Side chains at the interface of a nanobody and a DOMON-like domain

A tryptophan sits on a loop of the target, a DOMON-like domain-containing protein from Alphaproteobacteria, in a site whose strands are rich in glutamate and glycine. The binder is a 118-residue nanobody. All structures and binding effects described here are predicted by computation, and none is measured.

Target sequence: MRATLIPHVPETHVYPEAISVEFEREGGLLWLRFIIDDNPDFIAWPGDAPVGRADELWKHTCFEAFVTTDDGYREFNLSPSGQWASYRFDGYREGMRPADEVCVVEGLDGGRDYVALEGRIELPVEPRRLGLSAVIETVDGARTYWALAHPSDKPDFHHPDSFVLDLP

Starting nanobody: EVQLVESGGGLVQAGGSLRLSCAASGFTFFLNKMGWYRQAPGKQRVVVASIDYLGITNYPDSVKGRFTISRDNAKNTVYLQMNSLKPEDTAVYYCAKESLSLRYKNHWGQGTQVTVSS

Computed backbone of the complex, before any changes:
Amino acid sequence: MRATLIPHVPETHVYPEAISVEFEREGGLLWLRFIIDDNPDFIAWPGDAPVGRADELWKHTCFEAFVTTDDGYREFNLSPSGQWASYRFDGYREGMRPADEVCVVEGLDGGRDYVALEGRIELPVEPRRLGLSAVIETVDGARTYWALAHPSDKPDFHHPDSFVLDLP
Amino acid sequence: EVQLVESGGGLVQAGGSLRLSCAASGFTFFLNKMGWYRQAPGKQRVVVASIDYLGITNYPDSVKGRFTISRDNAKNTVYLQMNSLKPEDTAVYYCAKESLSLRYKNHWGQGTQVTVSS
């Protein structure tokens, strides 16, 4: 399956040109491929860091998935550094704590006109809906915010109206 | 256009060493996982080394400790240092720009012959 991300301020947006996400459920896992359709030379890539769980990955280029359940939701963060995070919430930004479900950054590939990040996330029991988003930091230090939907006038990836995809 | 050009193959006696090089062009080299594969006559092409964009390497048990993959991102080049060569290492060696999943195809060079005499 494939979805298109929308920049938060589409009328003034310049870079990158487009972001799409391919995804497929593999039993208890969700495979994800975030694809940036533009020249990757302008993206700020994180420096060397130990692979593993880390916080505040959204401060730099970061790819995100949200999975809802009947009693809250999970947030998964995938960094090009190979670092990742998972958090559990009881409601909109409520009760945040590390999730038991983990994820992995499997790597990047790219050409002159695209770059993609692949990863897998562990789905919670009885997953319902999926949100997808990205933060793209450019070499000039600017950040753009991409999601399936932007229901607020500020970027807010946790907004429940942005979780627009159904998981089977 | 992705291009991968292998070099450094040849004839070597058992116990010897060779260093293969792969010059890459047509893609953003430092972002991509690279690999070395080999194919003996009548056999499947198999991986012998891989190196990802973070520099993390992997090897099958058959070559672990004897083969070393490395990359030079400034020269867009990936290398395979092959030590303690055995006659069973005789094959055509291919450089690869690796796909991360089976949903996408690898890109291959034309290959370089390595022949290890007993």
């Amino acid at each position: 399956m494939r979805a298109t991300l929308i920049p938060h301020v589409p009328e003034t947006h310049v870079y990158p040109e487009a972001i799409s996400v391919e995804f497929e459920r593999e039993g208890g896992l969700l495979w994800l491929r975030f694809i940036i359709d533009d020249n990757p030379d302008f993206i700020a890539w994180p420096g060397d860091a130990p692979v593993g769980r880390a916080d505040e990955l959204w401060k730099h280029t970061c790819f995100e998935a949200f999975v809802t359940t009947d009693d809250g939701y999970r947030e998964f963060n995938l960094s090009p550094s190979g670092q990742w995070a998972s958090y559990r919430f009881d409601g909109y930004r409520e009760g945040m704590r590390p999730a038991d479900e983990v994820c992995v950054v499997e790597g990047l590939d790219g050409g002159r006109d695209y770059v993609a990040l692949e990863g897998r996330i562990e789905l919670p029991v009885e997953p319902r809906r999926l949100g997808l988003s990205a933060v793209i930091e450019t070499v000039d230090g600017a950040r753009t915010y991409w999601a399936l939907a932007h229901p607020s006038d500020k970027p807010d990836f946790h907004h429940p109206d942005s979780f627009v995809l159904d998981l089977p | 256009e992705v291009q991968l050009v292998e070099s450094g193959g040849g004839l070597v006696q058992a116990g010897g060493s060779l260093r293969l090089s792969c010059a890459a062009s047509g893609f953003t080299f430092f972002l991509n996982k690279m690999g070395w594969y080999r194919q003996a006559p009548g056999k499947q092409r198999v991986v012998v080394a891989s190196i990802d964009y973070l520099g993390i390497t992997n090897y099958p048990d058959s070559v672990k400790g004897r083969f070393t993959i490395s990359r030079d991102n400034a020269k867009n080049t990936v290398y395979l240092q092959m030590n303690s060569l055995k006659p069973e290492d005789t094959a055509v060696y291919y450089c690869a720009k690796e796909s991360l999943s089976l949903r996408y195809k690898n890109h291959w060079g034309q290959g370089t012959q390595v022949t290890v005499s007993s």

Numbering runs sequentially along each chain and follows no antibody scheme. Each step makes one substitution in the parent sequence, meaning the best nanobody so far. The starting design has no reliably modelled position on the target.

Problem 1. R103S removes a positive charge from the binder's CDR3 loop, at an arginine whose contacts are undetermined. Is the variant predicted to bind more tightly or more loosely than the parent sequence?

Solution. More loosely. Neither version docks convincingly, so no particular contact explains the loss.

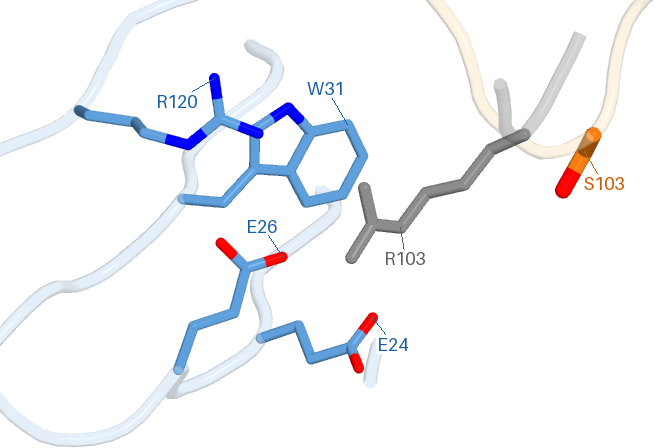
R103S near target Glu24, Glu26, Trp31 and Arg120, with the old side chain gray, the new one orange and target residues blue. Dashes in these pictures mark polar contacts in a single prediction; only those that persist from model to model count as bonds in the text.

Problem 2. Y53N exchanges a CDR2 tyrosine, with no established partners, for a small amide. Should it be considered a predicted gain-of-binding variant?

Solution. No, it is expected to lose binding. The ring's broad surface may matter, but the docking remains uncertain.

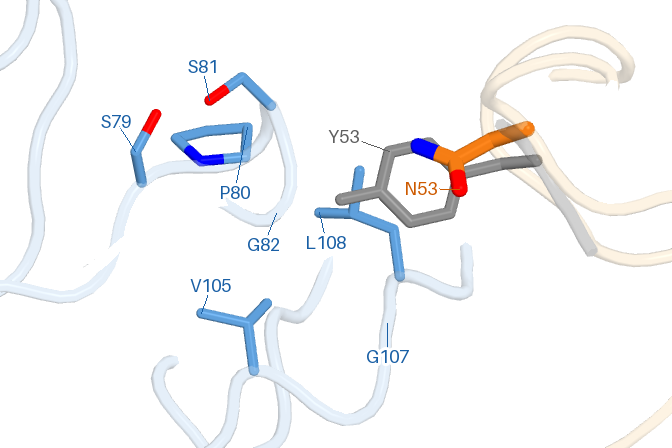
Y53N beside target Pro80, Ser81, Gly107 and Leu108.

Problem 3. D52N neutralizes a CDR2 aspartate, also without known contacts, while preserving its shape. Is this a predicted improvement over the parent sequence?

Solution. No, it is a setback. Without a dependable model of either complex, the cause stays open.

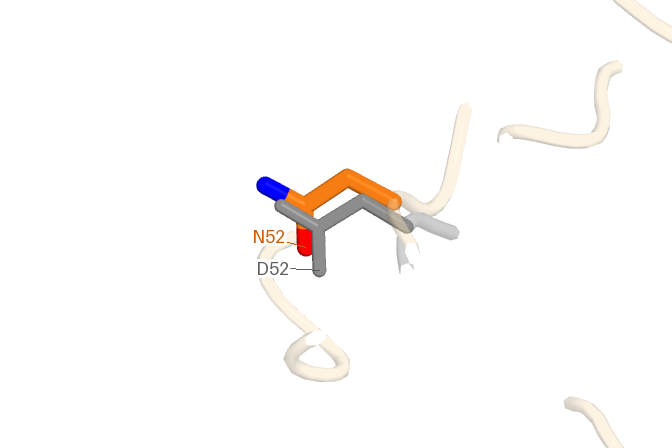
D52N, with no target residue close enough to draw.

Problem 4. L54G strips the side chain from a CDR2 leucine whose partners are unresolved. Which way does predicted affinity move?

Solution. Downward. Glycine offers less surface and loosens the backbone, either of which could hurt, though the binder's placement is still unclear.

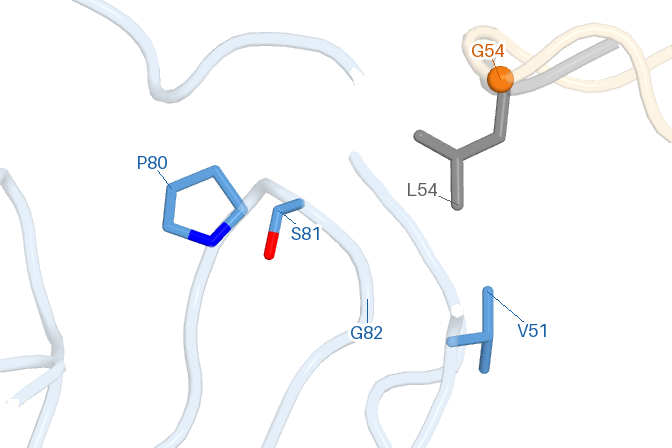
L54G near target Val51, Pro80, Ser81 and Gly82.

Problem 5. Y53V puts a short, branched hydrocarbon in place of binder Tyr53, whose contacts remain unknown. Is modelled binding tighter or looser?

Solution. Looser, again without a trustworthy arrangement. Polar asparagine and nonpolar valine both fall short, suggesting that tyrosine's size or ring matters here.

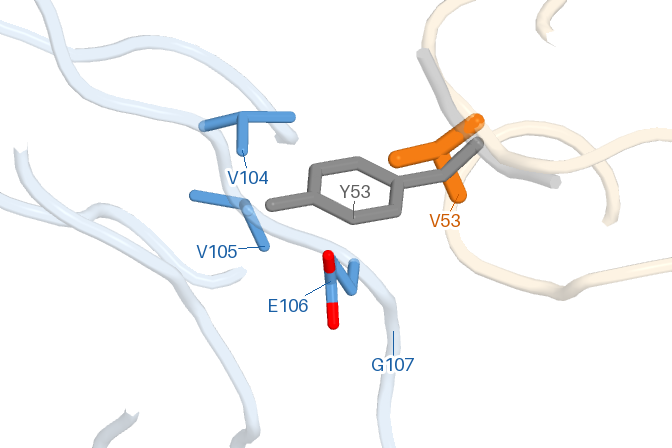
Y53V near target Val104, Val105, Glu106 and Gly107, with the old binder laid onto the new pose.

Problem 6. F30W enlarges an aromatic side chain in CDR1, where the phenylalanine has no assignable contacts. Does this count as a computed gain of binding?

Solution. Yes, it gains predicted binding and is carried forward. The nanobody now takes a defined position, with its Trp30 against target Trp45, the loop tryptophan. The larger indole ring probably supplies enough packing surface to anchor CDR1.

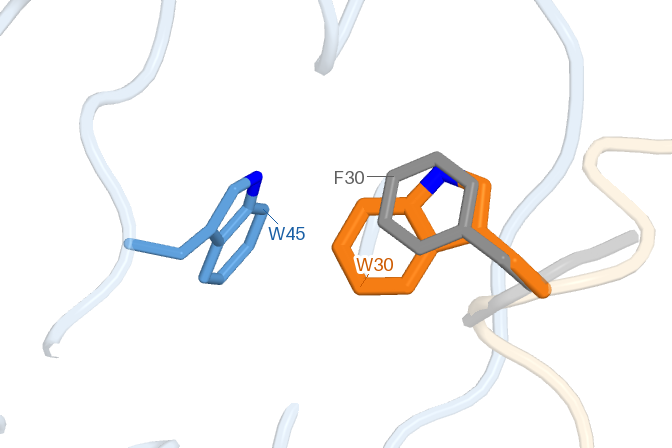
F30W beside target Trp45.

Problem 7. Y104R replaces a CDR3 tyrosine that hydrogen-bonds to target Glu22 and rests against target Trp31 and Arg33. Does it improve on the parent sequence's predicted binding?

Solution. No, it falls behind, and the complex loses its clear arrangement. Arginine could in principle pair with the glutamate, but it likely sacrifices ring packing and brings positive charge close to target Arg33.

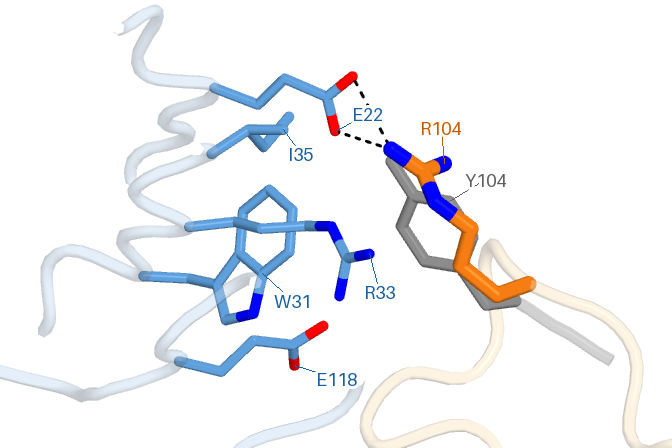
Y104R among target Glu22, Trp31, Arg33, Ile35 and Glu118.

Problem 8. L54Q introduces a polar amide where the binder's leucine leans on target Ser81. In which direction does computed affinity go?

Solution. Downward. Gln54 hydrogen-bonds to the backbone of target Ser81, but binder Thr28 leaves target Gly111 and binder Tyr104 leaves target Trp31. Binder Arg103 also moves away from the like charge of target Arg120. The lost packing seems to outweigh both that relief and the new bond.

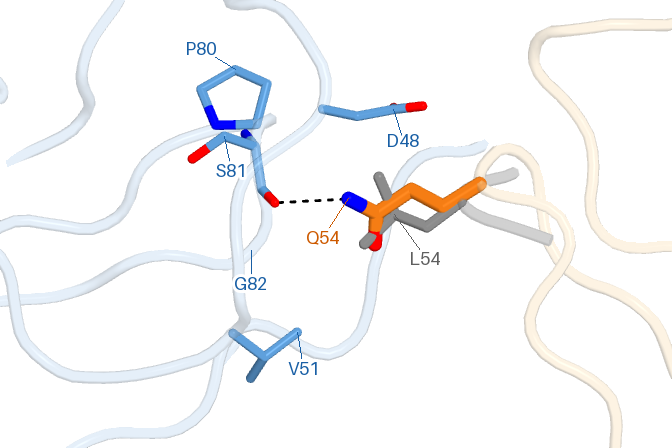
L54Q near target Asp48, Val51, Pro80, Ser81 and Gly82.

Problem 9. W30T swaps the binder tryptophan lying against target Trp45 for a small polar residue. Should we expect a tighter or a looser binder?

Solution. A looser one is predicted, with no reliable docking. Threonine presumably cannot cover the target's ring as an indole does.

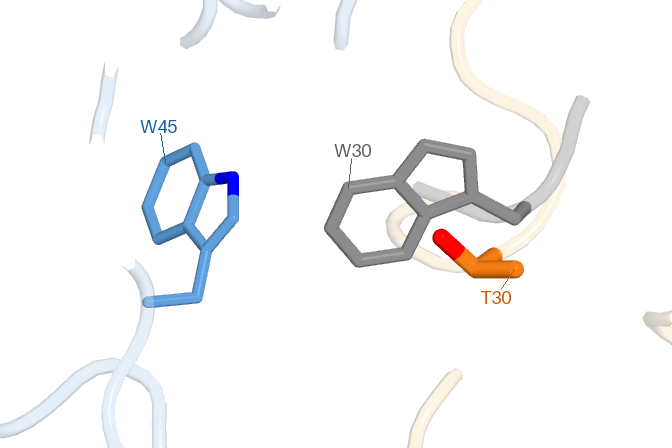
W30T beside target Trp45.

Problem 10. F27L replaces a CDR1 phenylalanine that only grazes target Gly110 and Gly111. Is this a gain-of-binding variant in the model?

Solution. Yes, predicted binding increases, and Leu27 joins the parent sequence. It brushes the same glycines and target Arg112. Binder Thr28 shifts from target Gly111 to Pro40, binder Lys97 forms a salt bridge with target Asp109, and binder Leu54 loses touch with target Ser81. The benefit may come from how CDR1 settles, since the leucine itself contributes little contact.

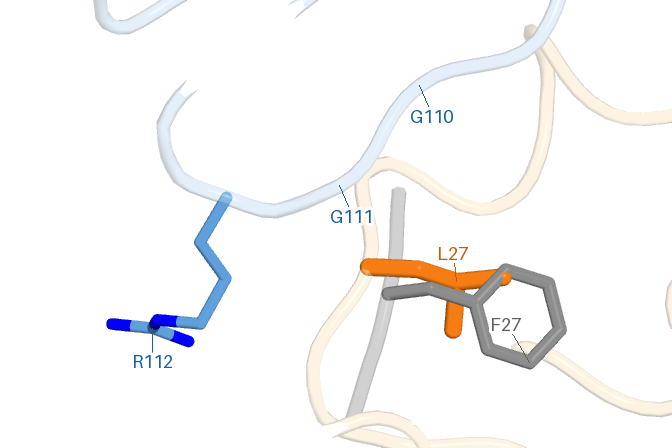
F27L near target Gly110, Gly111 and Arg112.

Problem 11. L31Y puts a hydroxyl-bearing ring where a CDR1 leucine contacts target Pro40, Trp45, Leu108 and Val115. Is predicted binding improved?

Solution. No, it is far worse, and the binder has no convincing placement. Those target residues appear to form a nonpolar pocket that fits leucine but cannot accommodate tyrosine's length and polar tip.

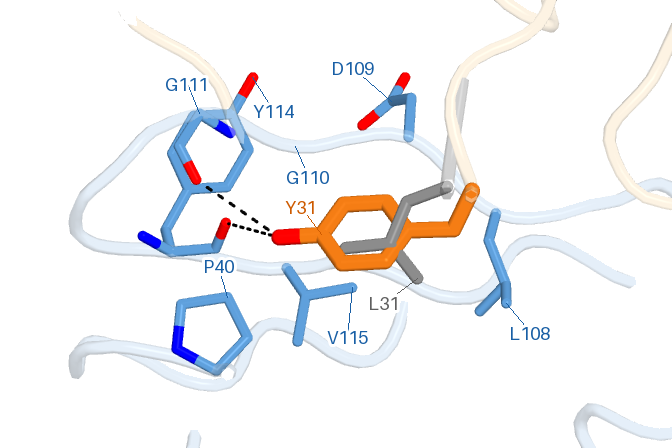
L31Y among target Pro40, Leu108, Gly110, Tyr114 and Val115.

Problem 12. L102P introduces proline at a CDR3 leucine that makes no lasting contact with the target. Which way does modelled affinity shift?

Solution. Upward, so the substitution is kept. Pro102 has no consistent partner either, and the salt bridge from binder Lys97 to target Asp109 disappears. The contacts do not explain the gain, though proline may restrain the loop in a useful shape.

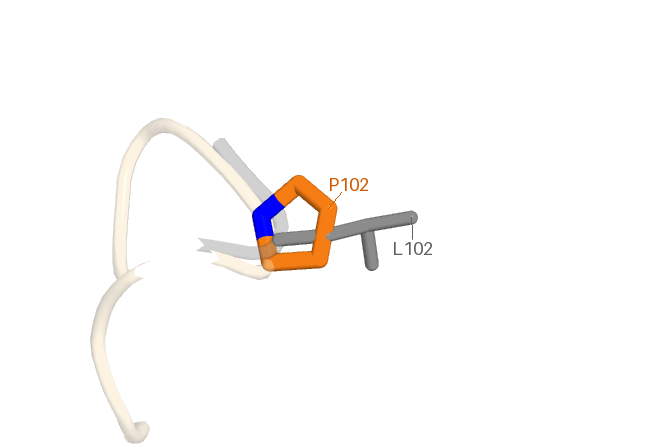
L102P, with no target residue near enough to show.

Problem 13. W30R exchanges the binder indole resting on target Trp45 for a long, positively charged side chain. Is computed binding tighter or looser than the parent sequence's?

Solution. Much looser. Arg30 only skims target Trp45, although binder Lys97 regains its bridge to target Asp109. Arginine can stack on aromatic rings, but here it seems a poor substitute for a broad, rigid surface.

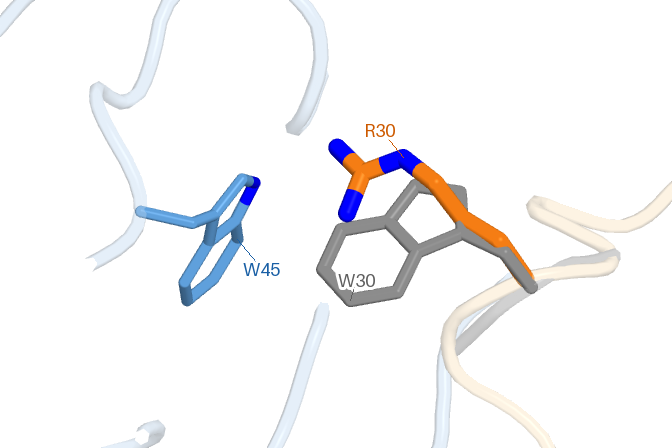
W30R beside target Trp45.

Problem 14. R103S is made in the current parent sequence, where binder Arg103 forms salt bridges with target Glu24 and Glu26, lies against target Trp31 and sits near target Arg120. Is a gain of binding predicted?

Solution. No, a large loss is, and the docking becomes uncertain. Serine cannot replace the salt bridges or the long side chain's packing, which apparently outweigh any repulsion from target Arg120.

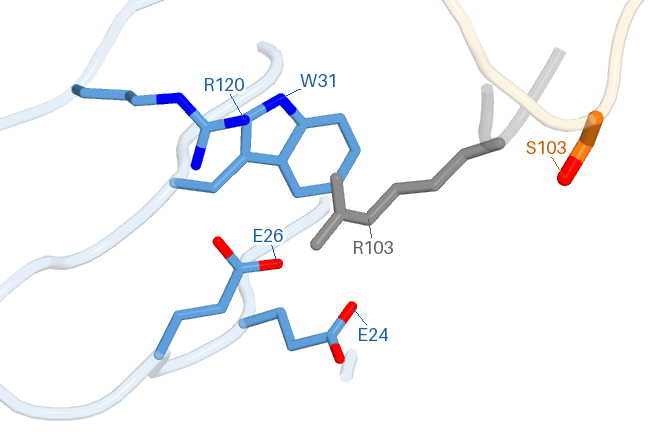
R103S near target Glu24, Glu26, Trp31 and Arg120.

Problem 15. W30L places a branched, nonpolar side chain where the binder's tryptophan meets target Trp45. Is it an improvement in modelled binding?

Solution. No, it is a large setback. Leu30 holds no stable contact, and the return of the bridge between binder Lys97 and target Asp109 does not compensate. With phenylalanine, threonine and arginine also trailing tryptophan, this position seems to need a large aromatic face.

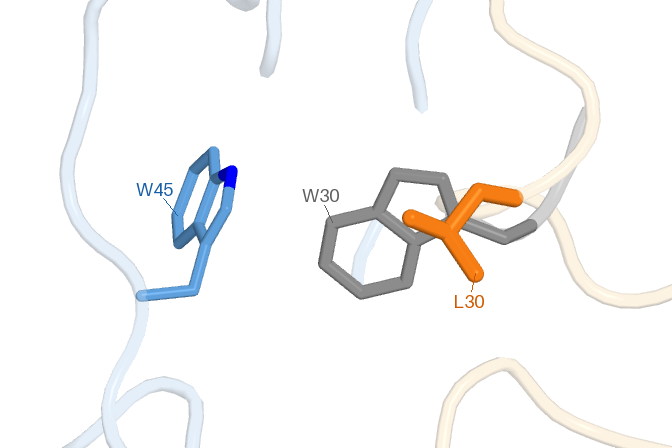
W30L beside target Trp45.

Problem 16. L100Y substitutes tyrosine for a CDR3 leucine touching target Gly107, Leu108 and Glu118. Where does predicted affinity move?

Solution. Upward, and the substitution is retained. Tyr100 keeps those contacts, reaches target Glu106 and hydrogen-bonds to the backbone of target Leu108. Binder Thr28 trades target Pro40 for Gly111 and makes a backbone-to-backbone hydrogen bond with target Gly110, which binder Leu31 now also touches. A flat ring probably suits this strand because glycine leaves the backbone accessible.

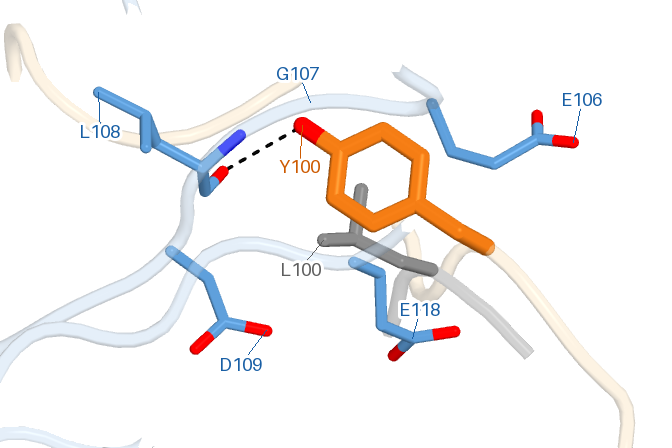
L100Y near target Glu106, Gly107, Leu108, Asp109 and Glu118.

The best design overall carries F27L+F30W+L100Y+L102P. It has a confidently modelled interface and is predicted to bind far better than the starting nanobody.

Final sequence: EVQLVESGGGLVQAGGSLRLSCAASGLTFWLNKMGWYRQAPGKQRVVVASIDYLGITNYPDSVKGRFTISRDNAKNTVYLQMNSLKPEDTAVYYCAKESYSPRYKNHWGQGTQVTVSS

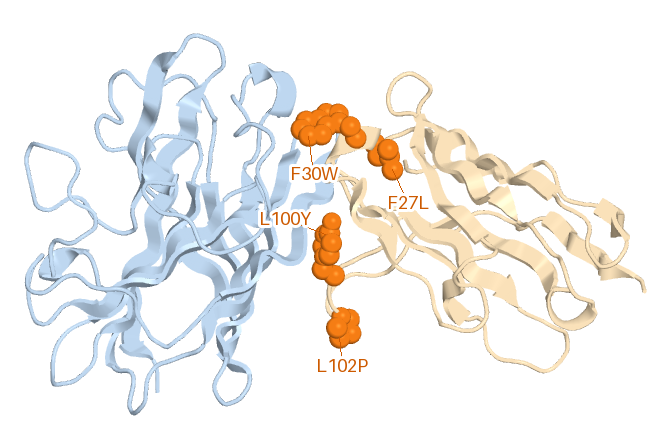
The whole final complex, with the target pale blue, the binder pale orange and the side chains that differ from the start as orange spheres.

In CDR1, the predictions favor tryptophan at binder position 30 against target Trp45, and leucine at 31 in the adjoining nonpolar pocket. Binder Thr28 and Asn32 hydrogen-bond to the target backbone around Gly110 and Gly111, though neither is varied here. In CDR2, they favor Tyr53, which in the final model covers target Pro80, Gly107 and Leu108 and hydrogen-bonds to the Pro80 backbone, and nonpolar Leu54, which again meets target Ser81.

In CDR3, the predictions favor Tyr100 along the target strand around Gly107, a positive Arg103 facing target Glu24 and Glu26, and Tyr104 against target Trp31 and Arg33, with a hydrogen bond to Glu22. Binder Leu27 and Pro102 are also preferred, probably for their effects on loop shape.

The predictions disfavor replacing the rings at binder positions 30, 53 and 104 with nonaromatic side chains, crowding position 31 with tyrosine, putting glycine or glutamine at 54, and removing the charge at 52 or 103. In these models, an added hydrogen bond or salt bridge does not make up for lost aromatic packing.